# Side-chain preferences of a minibinder against a Nomurabacteria nuclease domain

## The starting design

The starting design was a 70-residue minibinder whose first strand lay along an exposed strand of its target, the Phage-Barnase-EndoU-ColicinE5/D-RelE like nuclease 3 domain-containing protein from Candidatus Nomurabacteria. All structures and binding effects described here were predicted by computation, and none was measured.

Target sequence: MKENSNFYVDENLKLKEYLEKAKTLYIKNNEIYCPYFQQKITLNSDGFNHLQFKPNRMPRNISAQIRKLSLLKRALEIIPKIGTLQEYRTRIEKVGKKGNDNFFKTKNVQYWGFHAILQDKKNKIIIVLKQIGDGKIIFWSVMADSKQKLYKDGIEEE

Starting binder sequence: EEKIFRFRSYDDIEKNEFYIEGYLEGPNPENPEFIELKKLLEKAAKTKDQKLIKEFAKKFQEYVKKEISQ

Predicted starting complex, target first:
């Protein structure tokens, strides 16, 4: 006799669902007009991978990925309404692969941080856009802001 | 090296209102233009006047552009 069916729910299944929704959003919104730049910004694989992986290419833990992915739709809805910059960073970074001379190319990289409030100041969301050299401006990250992060770092990667 | 420009505010897009704190950071605090920007911020934060807050945010963006182009 087969007793009861178990409803199997785990974080891996939930993450898969969030990833599929995010892929759909990236396809549907591969370019979004941003009033701050008066041009379109791009949703591409570099930004999508950044939501899943740390800079050292290790996967973010599942709950961290779900948190970022759960904010994605809201971030994309906010981008077309952005008119005010709150944070800007620029620095020289090594980019791409080593060339034949065994040296990395370096380029100026720019980050723009936009802070928006959701639902009567209960939740603050930070949206980060990025540009390498004179390339496309891409969607780079989204996060919920906390007082600790706000006071310490702003545009930083987890 | 790395240049960081930052002020603390939150854009409430649905209400078309800014919420601003009196914090401003930039790489060249001795620049007379930065000093004037800081004075405007203090006035905007003290009065909470939406026109002054939006003027500050606009001048902040202009200042950033000037500073990085020089």
């Amino acid at each position: 006799m087969k007793e009861n069916s178990n409803f199997y729910v785990d974080e891996n299944l939930k993450l898969k669902e969030y990833l599929e929704k995010a892929k759909t959003l990236y396809i549907k919104n591969n370019e979004i007009y941003c009033p701050y730049f008066q041009q379109k910004i791009t949703l591409n694989s570099d930004g999508f991978n950044h939501l899943q992986f740390k800079p050292n290419r290790m996967p973010r833990n599942i709950s961290a990925q779900i948190r970022k992915l759960s904010l994605l739709k809201r971030a994309l809805e906010i981008i077309p309404k952005i008119g005010t910059l709150q944070e800007y960073r620029t620095r020289i970074e090594k980019v791409g692969k080593k060339g034949n001379d065994n040296f990395f190319k370096t380029k100026n990289v720019q980050y723009w941080g936009f802070h928006a409030i959701l639902q009567d100041k209960k939740n603050k969301i930070i949206i980060v856009l990025k540009q390498i050299g004179d390339g496309k401006i891409i969607f780079w990250s989204v996060m919920a802001d906390s007082k600790q992060k706000l006071y310490k770092d702003g545009i930083e990667e987890e | 090296e790395e240049k960081i420009f930052r002020f603390r505010s939150y854009d409430d897009i649905e209400k078309n209102e800014f919420y601003i704190e009196g914090y401003l950071e930039g790489p060249n605090p001795e620049n007379p233009e930065f000093i004037e920007l800081k004075k405007l911020l203090e006035k905007a934060a003290k009065t909470k006047d939406q026109k002054l807050i939006k003027e500050f945010a606009k001048k902040f963006q202009e200042y950033v552009k000037k500073e990085i182009s020089q």

Binder residues Lys3, Phe5 and Phe7 formed backbone hydrogen bonds with target Thr90, Tyr88 and Gln86, respectively. Farther along, binder Asp11 paired with the backbone of target His115 and Ile117, while the binder's second helix rested against target Tyr36, Leu85 and Tyr88. Each mutant was made from, and compared with, the best design so far, here called the template.

## The first strand and the loop that follows it

Asp11Gly left computed binding about where it was. At this position near the end of the binder's first strand, glycine kept the backbone hydrogen bond to target Ile117 but lost the one to His115. Binder Arg8 gained a contact with target Leu150, which may have compensated. The starting design remained the template.

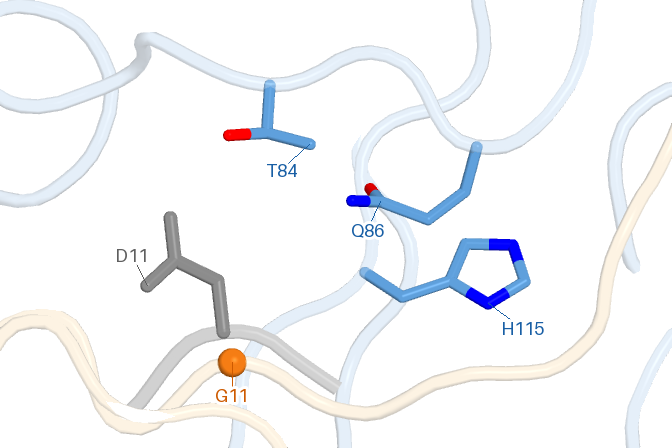
Asp11Gly near target Thr84, Gln86 and His115, with the old side chain in gray, the new one in orange and target residues in blue. Each close-up shows one of several predicted models, with close polar atoms joined by dashes; only those that persist from model to model count as bonds in the text.

With Lys15Glu, computed binding went up. The lysine, in the loop after the binder's first strand, had no persistent partner on the target, whereas glutamate formed a salt bridge with target Lys121. Binder Asp12 also engaged Lys121 and Ile117. Reversing the charge near a target lysine probably helped settle the loop against this surface, and the mutant became the template.

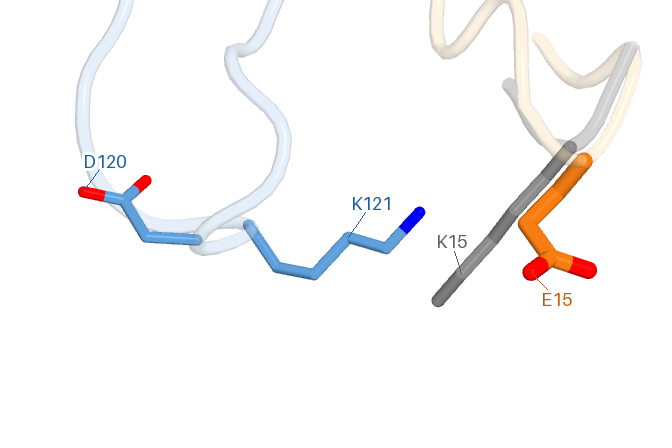
Lys15Glu beside target Asp120 and Lys121.

Phe7His raised computed binding further. Histidine preserved the strand pairing and side-chain contact with target Gln86, but exchanged phenylalanine's packing against target Leu85 for a hydrogen bond to that residue's backbone. Among other shifts, binder Ser9 gained a hydrogen bond to Gln86. A ring able to satisfy a polar backbone group appeared to suit this site better than a nonpolar one, and His7 was carried forward.

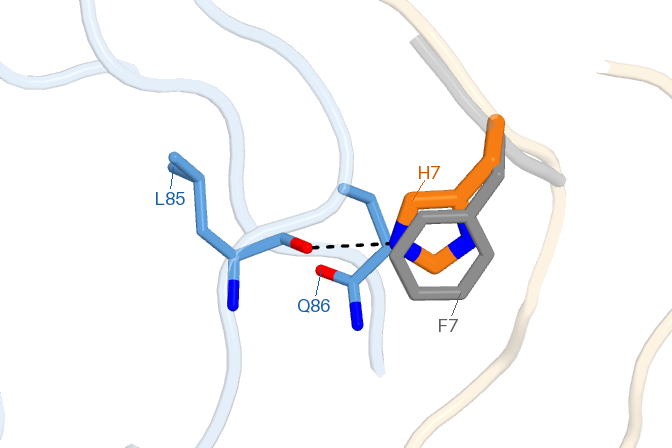
Phe7His next to target Leu85 and Gln86.

Computed binding fell sharply with Phe5Leu. In the template, this binder strand residue paired with the backbone of target Tyr88 and laid its ring against that residue. The mutant could not be placed reliably on the target, so its contacts were unknown. Leucine is hydrophobic too, but may have lacked the broad, flat face needed here.

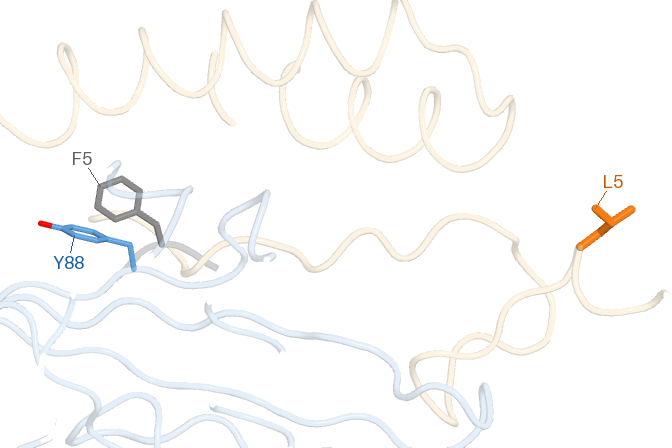
Phe5Leu near target Tyr88, with the mutant overlaid on the template's pose.

Asp11Tyr made little difference to computed binding and was not kept. Tyrosine maintained the backbone bonds to target His115 and Ile117, and its ring found no lasting contact. This was consistent with a position that works mainly through its backbone.

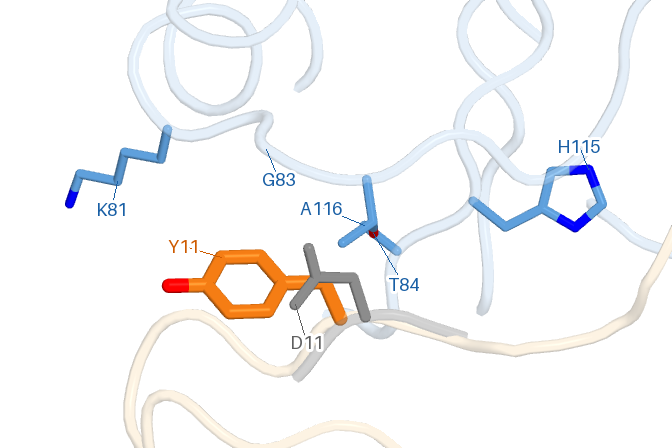
Asp11Tyr among target Lys81, Thr84, His115 and Ala116.

## The loop and helix flanking the paired strand

Asp12Tyr and Ala57Ile together produced a large rise in computed binding. In the binder loop, Tyr12 gave up the aspartate's salt bridge and lay against target Ile117 and Lys121, whose long aliphatic stem can accommodate a ring. In the second helix, Ile57 packed against target Thr84, which alanine had only grazed. Binder Ile13 and Glu14 also gained contacts with target Ala116 and Lys81, respectively. Fuller packing was a plausible cause, although neither mutation could be credited separately. Both entered the template.

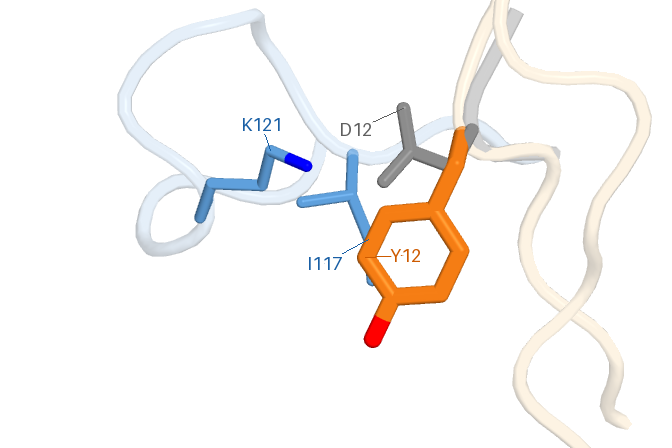
Asp12Tyr against target Ile117 and Lys121.

## Positions along the paired strand and its ends

Combining Phe5Met with Glu15Lys sent computed binding far down. No dependable pose emerged. The mutant lacked both the ring that had met target Tyr88 and the loop carboxylate that had met target Lys121. Earlier mutants suggested that either loss could be costly, but their shares could not be separated.

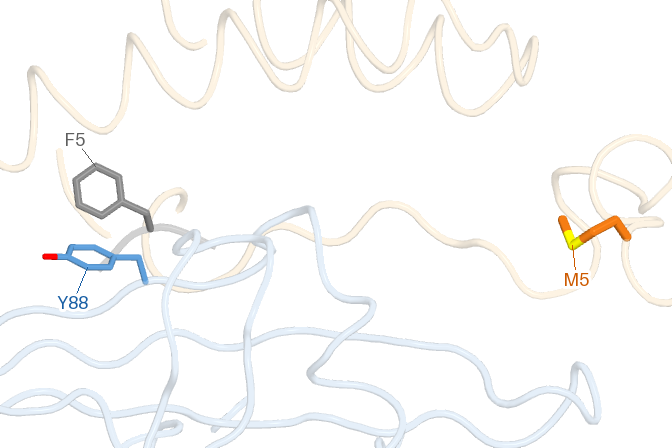
Phe5Met near target Tyr88, with the mutant superimposed on the template's pose.

For Tyr10Trp, computed binding was essentially unchanged. Like tyrosine, tryptophan at this binder strand position covered target His115, Ala116, Ile117, Lys124 and Asp145. The hydroxyl's hydrogen bond to Asp145 disappeared, while binder Arg8 formed a salt bridge with that residue. The patch seemed to accept either large aromatic, and the template kept Tyr10.

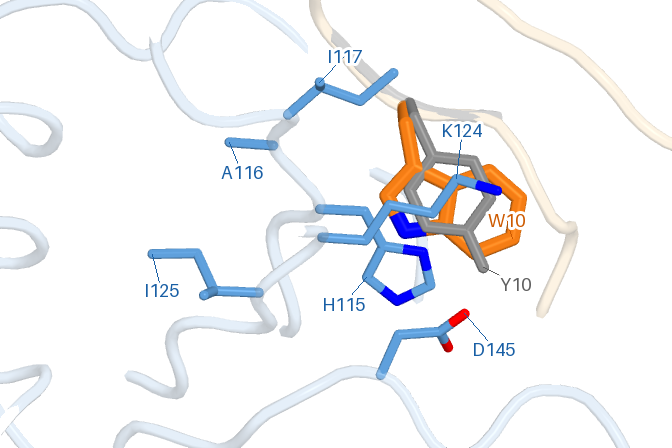
Tyr10Trp among target His115, Ala116, Ile117, Lys124 and Asp145.

The double mutant Lys3Arg and Tyr12Leu also held computed binding steady. Arginine reproduced lysine's backbone pairing and packing with target Thr90. Leucine in the binder loop still touched target Ile117, though no longer Lys121. Hydrophobic cover of Ile117 may therefore have mattered more than aromaticity at position 12. Neither mutation was retained.

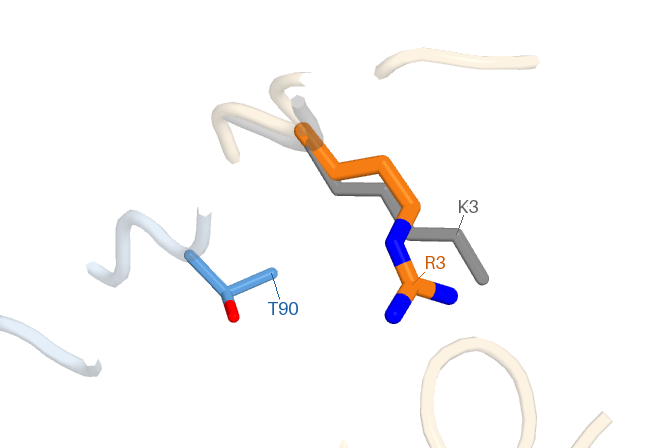
Lys3Arg beside target Thr90.

Arg6His had no appreciable effect on computed binding, and the template stood. The binder's arginine had formed a salt bridge with target Glu87 and touched Tyr151, but it also lay close to the positive charge of target Arg89. Histidine kept only the packing against Glu87. The lost attraction and the relieved repulsion may have roughly cancelled.

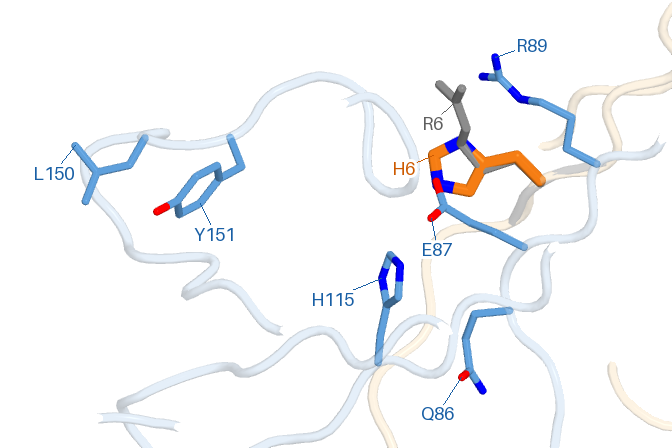
Arg6His near target Glu87, Arg89 and Tyr151.

A steep drop in computed binding followed Glu1Asp combined with His7Phe. At the binder's N-terminus, aspartate settled against target Ile92, which glutamate had only brushed. Phenylalanine stayed paired with target Gln86 but could not hydrogen-bond through its ring to the Leu85 backbone, and the bond from binder Ser9 to Gln86 was lost as well. These polar losses pointed to position 7.

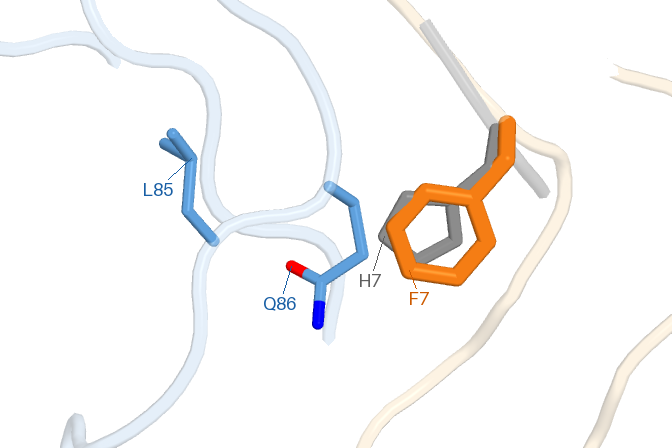
His7Phe beside target Leu85 and Gln86.

On its own, Glu1Asp did not noticeably move computed binding and was not adopted. Either acid made only glancing contact with target Thr90, Arg91 and Ile92. This result strengthened the inference that His7Phe had driven the preceding drop.

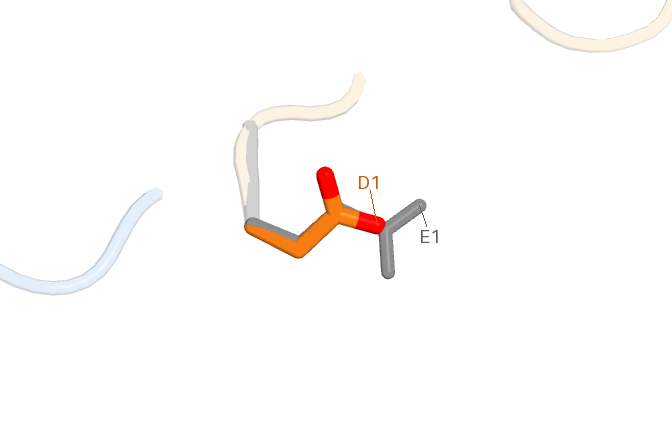
Glu1Asp, with no target residue close enough to be drawn.

## The second helix and the strand beside it

Pairing Glu1Asp with Gln61Ser gave about the same computed binding as the template, which was retained. The binder's N-terminus remained peripheral. In the second helix, glutamine had leaned on target Leu85 and hydrogen-bonded to its backbone, whereas the shorter serine scarcely reached Leu85 or Tyr36. The contacts did not explain why this loss was tolerated.

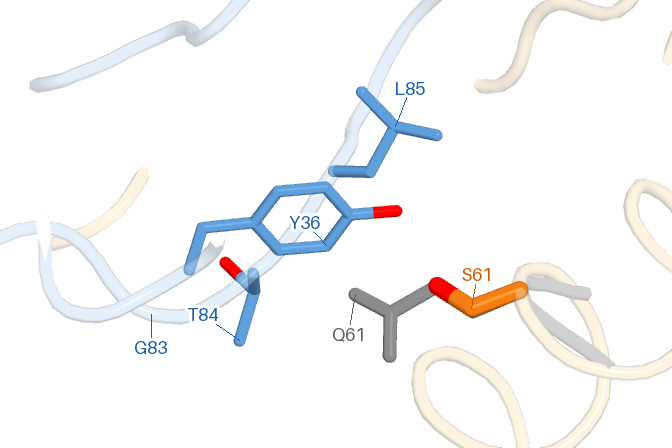
Gln61Ser near target Tyr36, Thr84 and Leu85.

When Asp11Gly was made in the current template, computed binding went down markedly. As before, glycine kept the backbone bond to target Ile117 and lost that to His115. This time binder Ile13 also lost contact with target Ala116, and binder Arg6 with target Tyr151. Glycine's flexibility may have been more costly once the adjoining loop was packed more closely. Its earlier neutrality evidently did not transfer to this background.

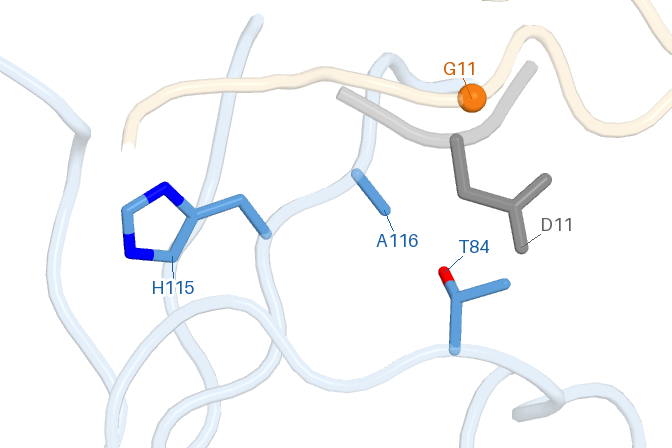
Asp11Gly near target Thr84, His115 and Ala116.

Ile68Tyr left computed binding at much the same level. Near the end of the binder's second helix, tyrosine retained isoleucine's contact with target Tyr88, reached Trp112, and formed hydrogen bonds with target Tyr36 and Trp112. Binder Arg6 meanwhile lost its contact with target Tyr151. The added interactions brought no clear net benefit, so Ile68 stayed.

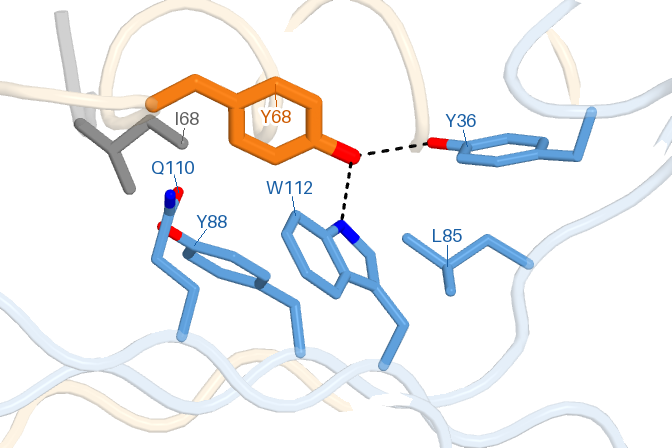
Ile68Tyr near target Tyr36, Tyr88 and Trp112, with the old binder overlaid on the new pose.

## The center of the first strand and the adjoining loop

Phe5His lowered computed binding greatly. The binding mode became uncertain, leaving no new contacts to interpret. Histidine is flat and aromatic, but smaller and more polar than phenylalanine. Taken with the leucine mutant, this suggested that the site beside target Tyr88 favored a ring that was also nonpolar.

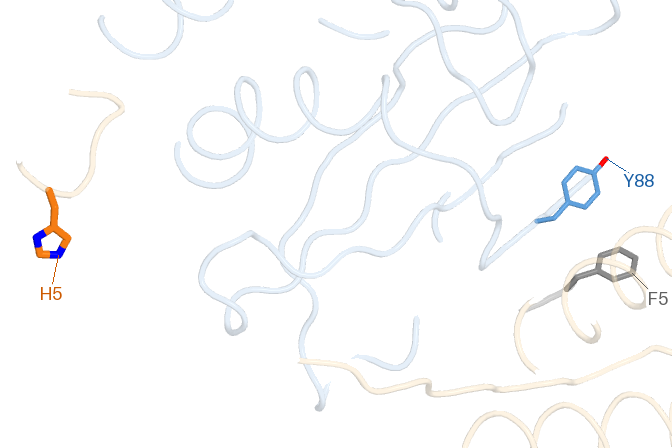
Phe5His near target Tyr88, with the mutant laid onto the template's pose.

Computed binding dropped substantially with Ser9Phe. This binder strand residue had hydrogen-bonded to target Gln86, and phenylalanine merely pressed against it. Binder Tyr12 also lost contact with target Lys121, as did binder Arg6 with target Tyr151. The bulky ring probably disturbed the strand's seating as well as removing a polar partner.

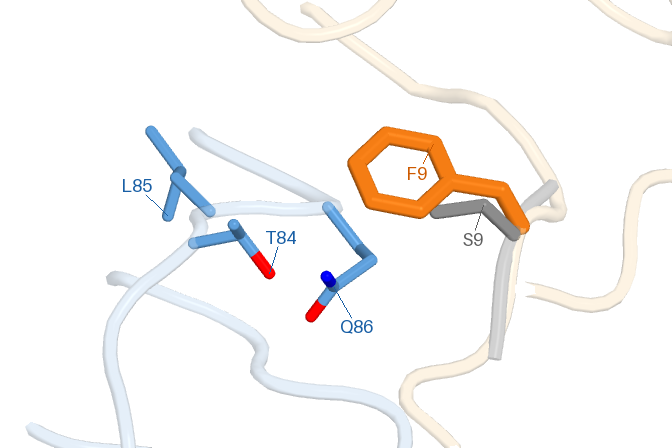
Ser9Phe beside target Thr84, Leu85 and Gln86.

Ile4Leu together with Phe5Asp caused a large decline in computed binding. These neighboring binder residues had rested against target Arg89 and Tyr88, respectively, and the mutant yielded no trustworthy pose. Replacing a nonpolar ring with a small charged group was the likelier cause, given the other results at position 5, but Ile4Leu was never tested alone.

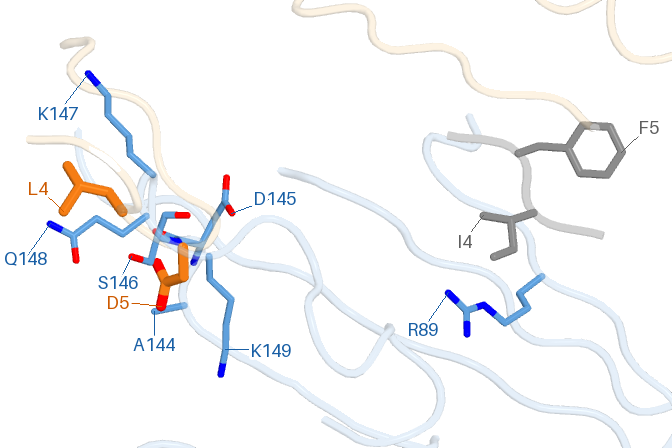
Ile4Leu and Phe5Asp overlaid on the template's pose, with target Arg89 and Ala144 through Lys149.

With His7Phe and Glu14Asp, computed binding went down. Phenylalanine again lacked the hydrogen bond to the target Leu85 backbone, and binder Ser9 again lost its bond to target Gln86. In the binder loop, Asp14 preserved glutamate's packing and salt bridge with target Lys81 and added a hydrogen bond to target Gln119. That addition may have softened the decline relative to the earlier His7Phe combination, although its effect was not isolated.

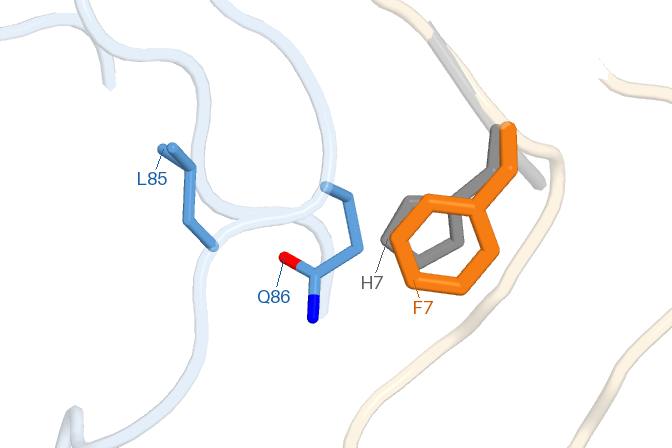
His7Phe near target Leu85 and Gln86.

## The interface as a whole

The best design carried Phe7His, Asp12Tyr, Lys15Glu and Ala57Ile. Its computed binding was far above that of the starting design, and its interface was predicted with confidence.

Final binder sequence: EEKIFRHRSYDYIEENEFYIEGYLEGPNPENPEFIELKKLLEKAAKTKDQKLIKEFIKKFQEYVKKEISQ

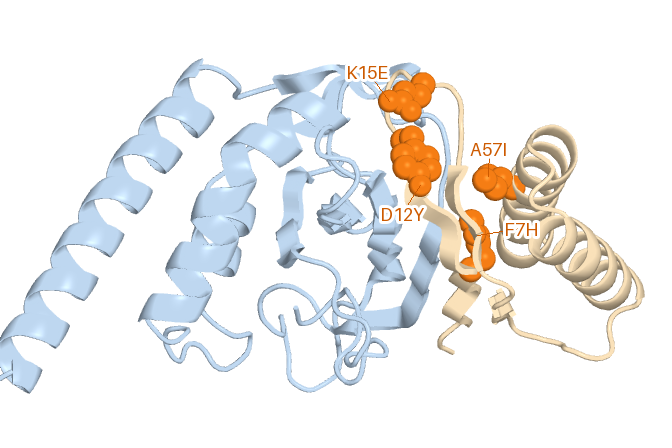
The final complex, with the target in pale blue, the binder in pale orange and side chains that differ from the start as orange spheres.

The predictions favored a binder strand paired with target Gln86, Tyr88 and Thr90, and held farther along by backbone bonds to His115 and Ile117. On that strand they favored phenylalanine at position 5 against target Tyr88, histidine at 7 bonding to the target Leu85 backbone, and a small polar residue such as serine at 9 facing target Gln86. Position 10 accepted tyrosine or tryptophan over the target's His115 to Ile117 patch.

Around the strand, the predictions favored glutamate at binder position 15 near target Lys121, along with the combination of a hydrophobic residue at 12 against target Ile117 and isoleucine at 57 against target Thr84. Binder positions 1, 3, 6, 61 and 68 tolerated the substitutions tried. The changes to avoid, according to these predictions, were replacing Phe5, returning to a nonpolar ring at 7, adding a bulky ring at 9, and placing glycine at 11 once the neighboring loop was well packed.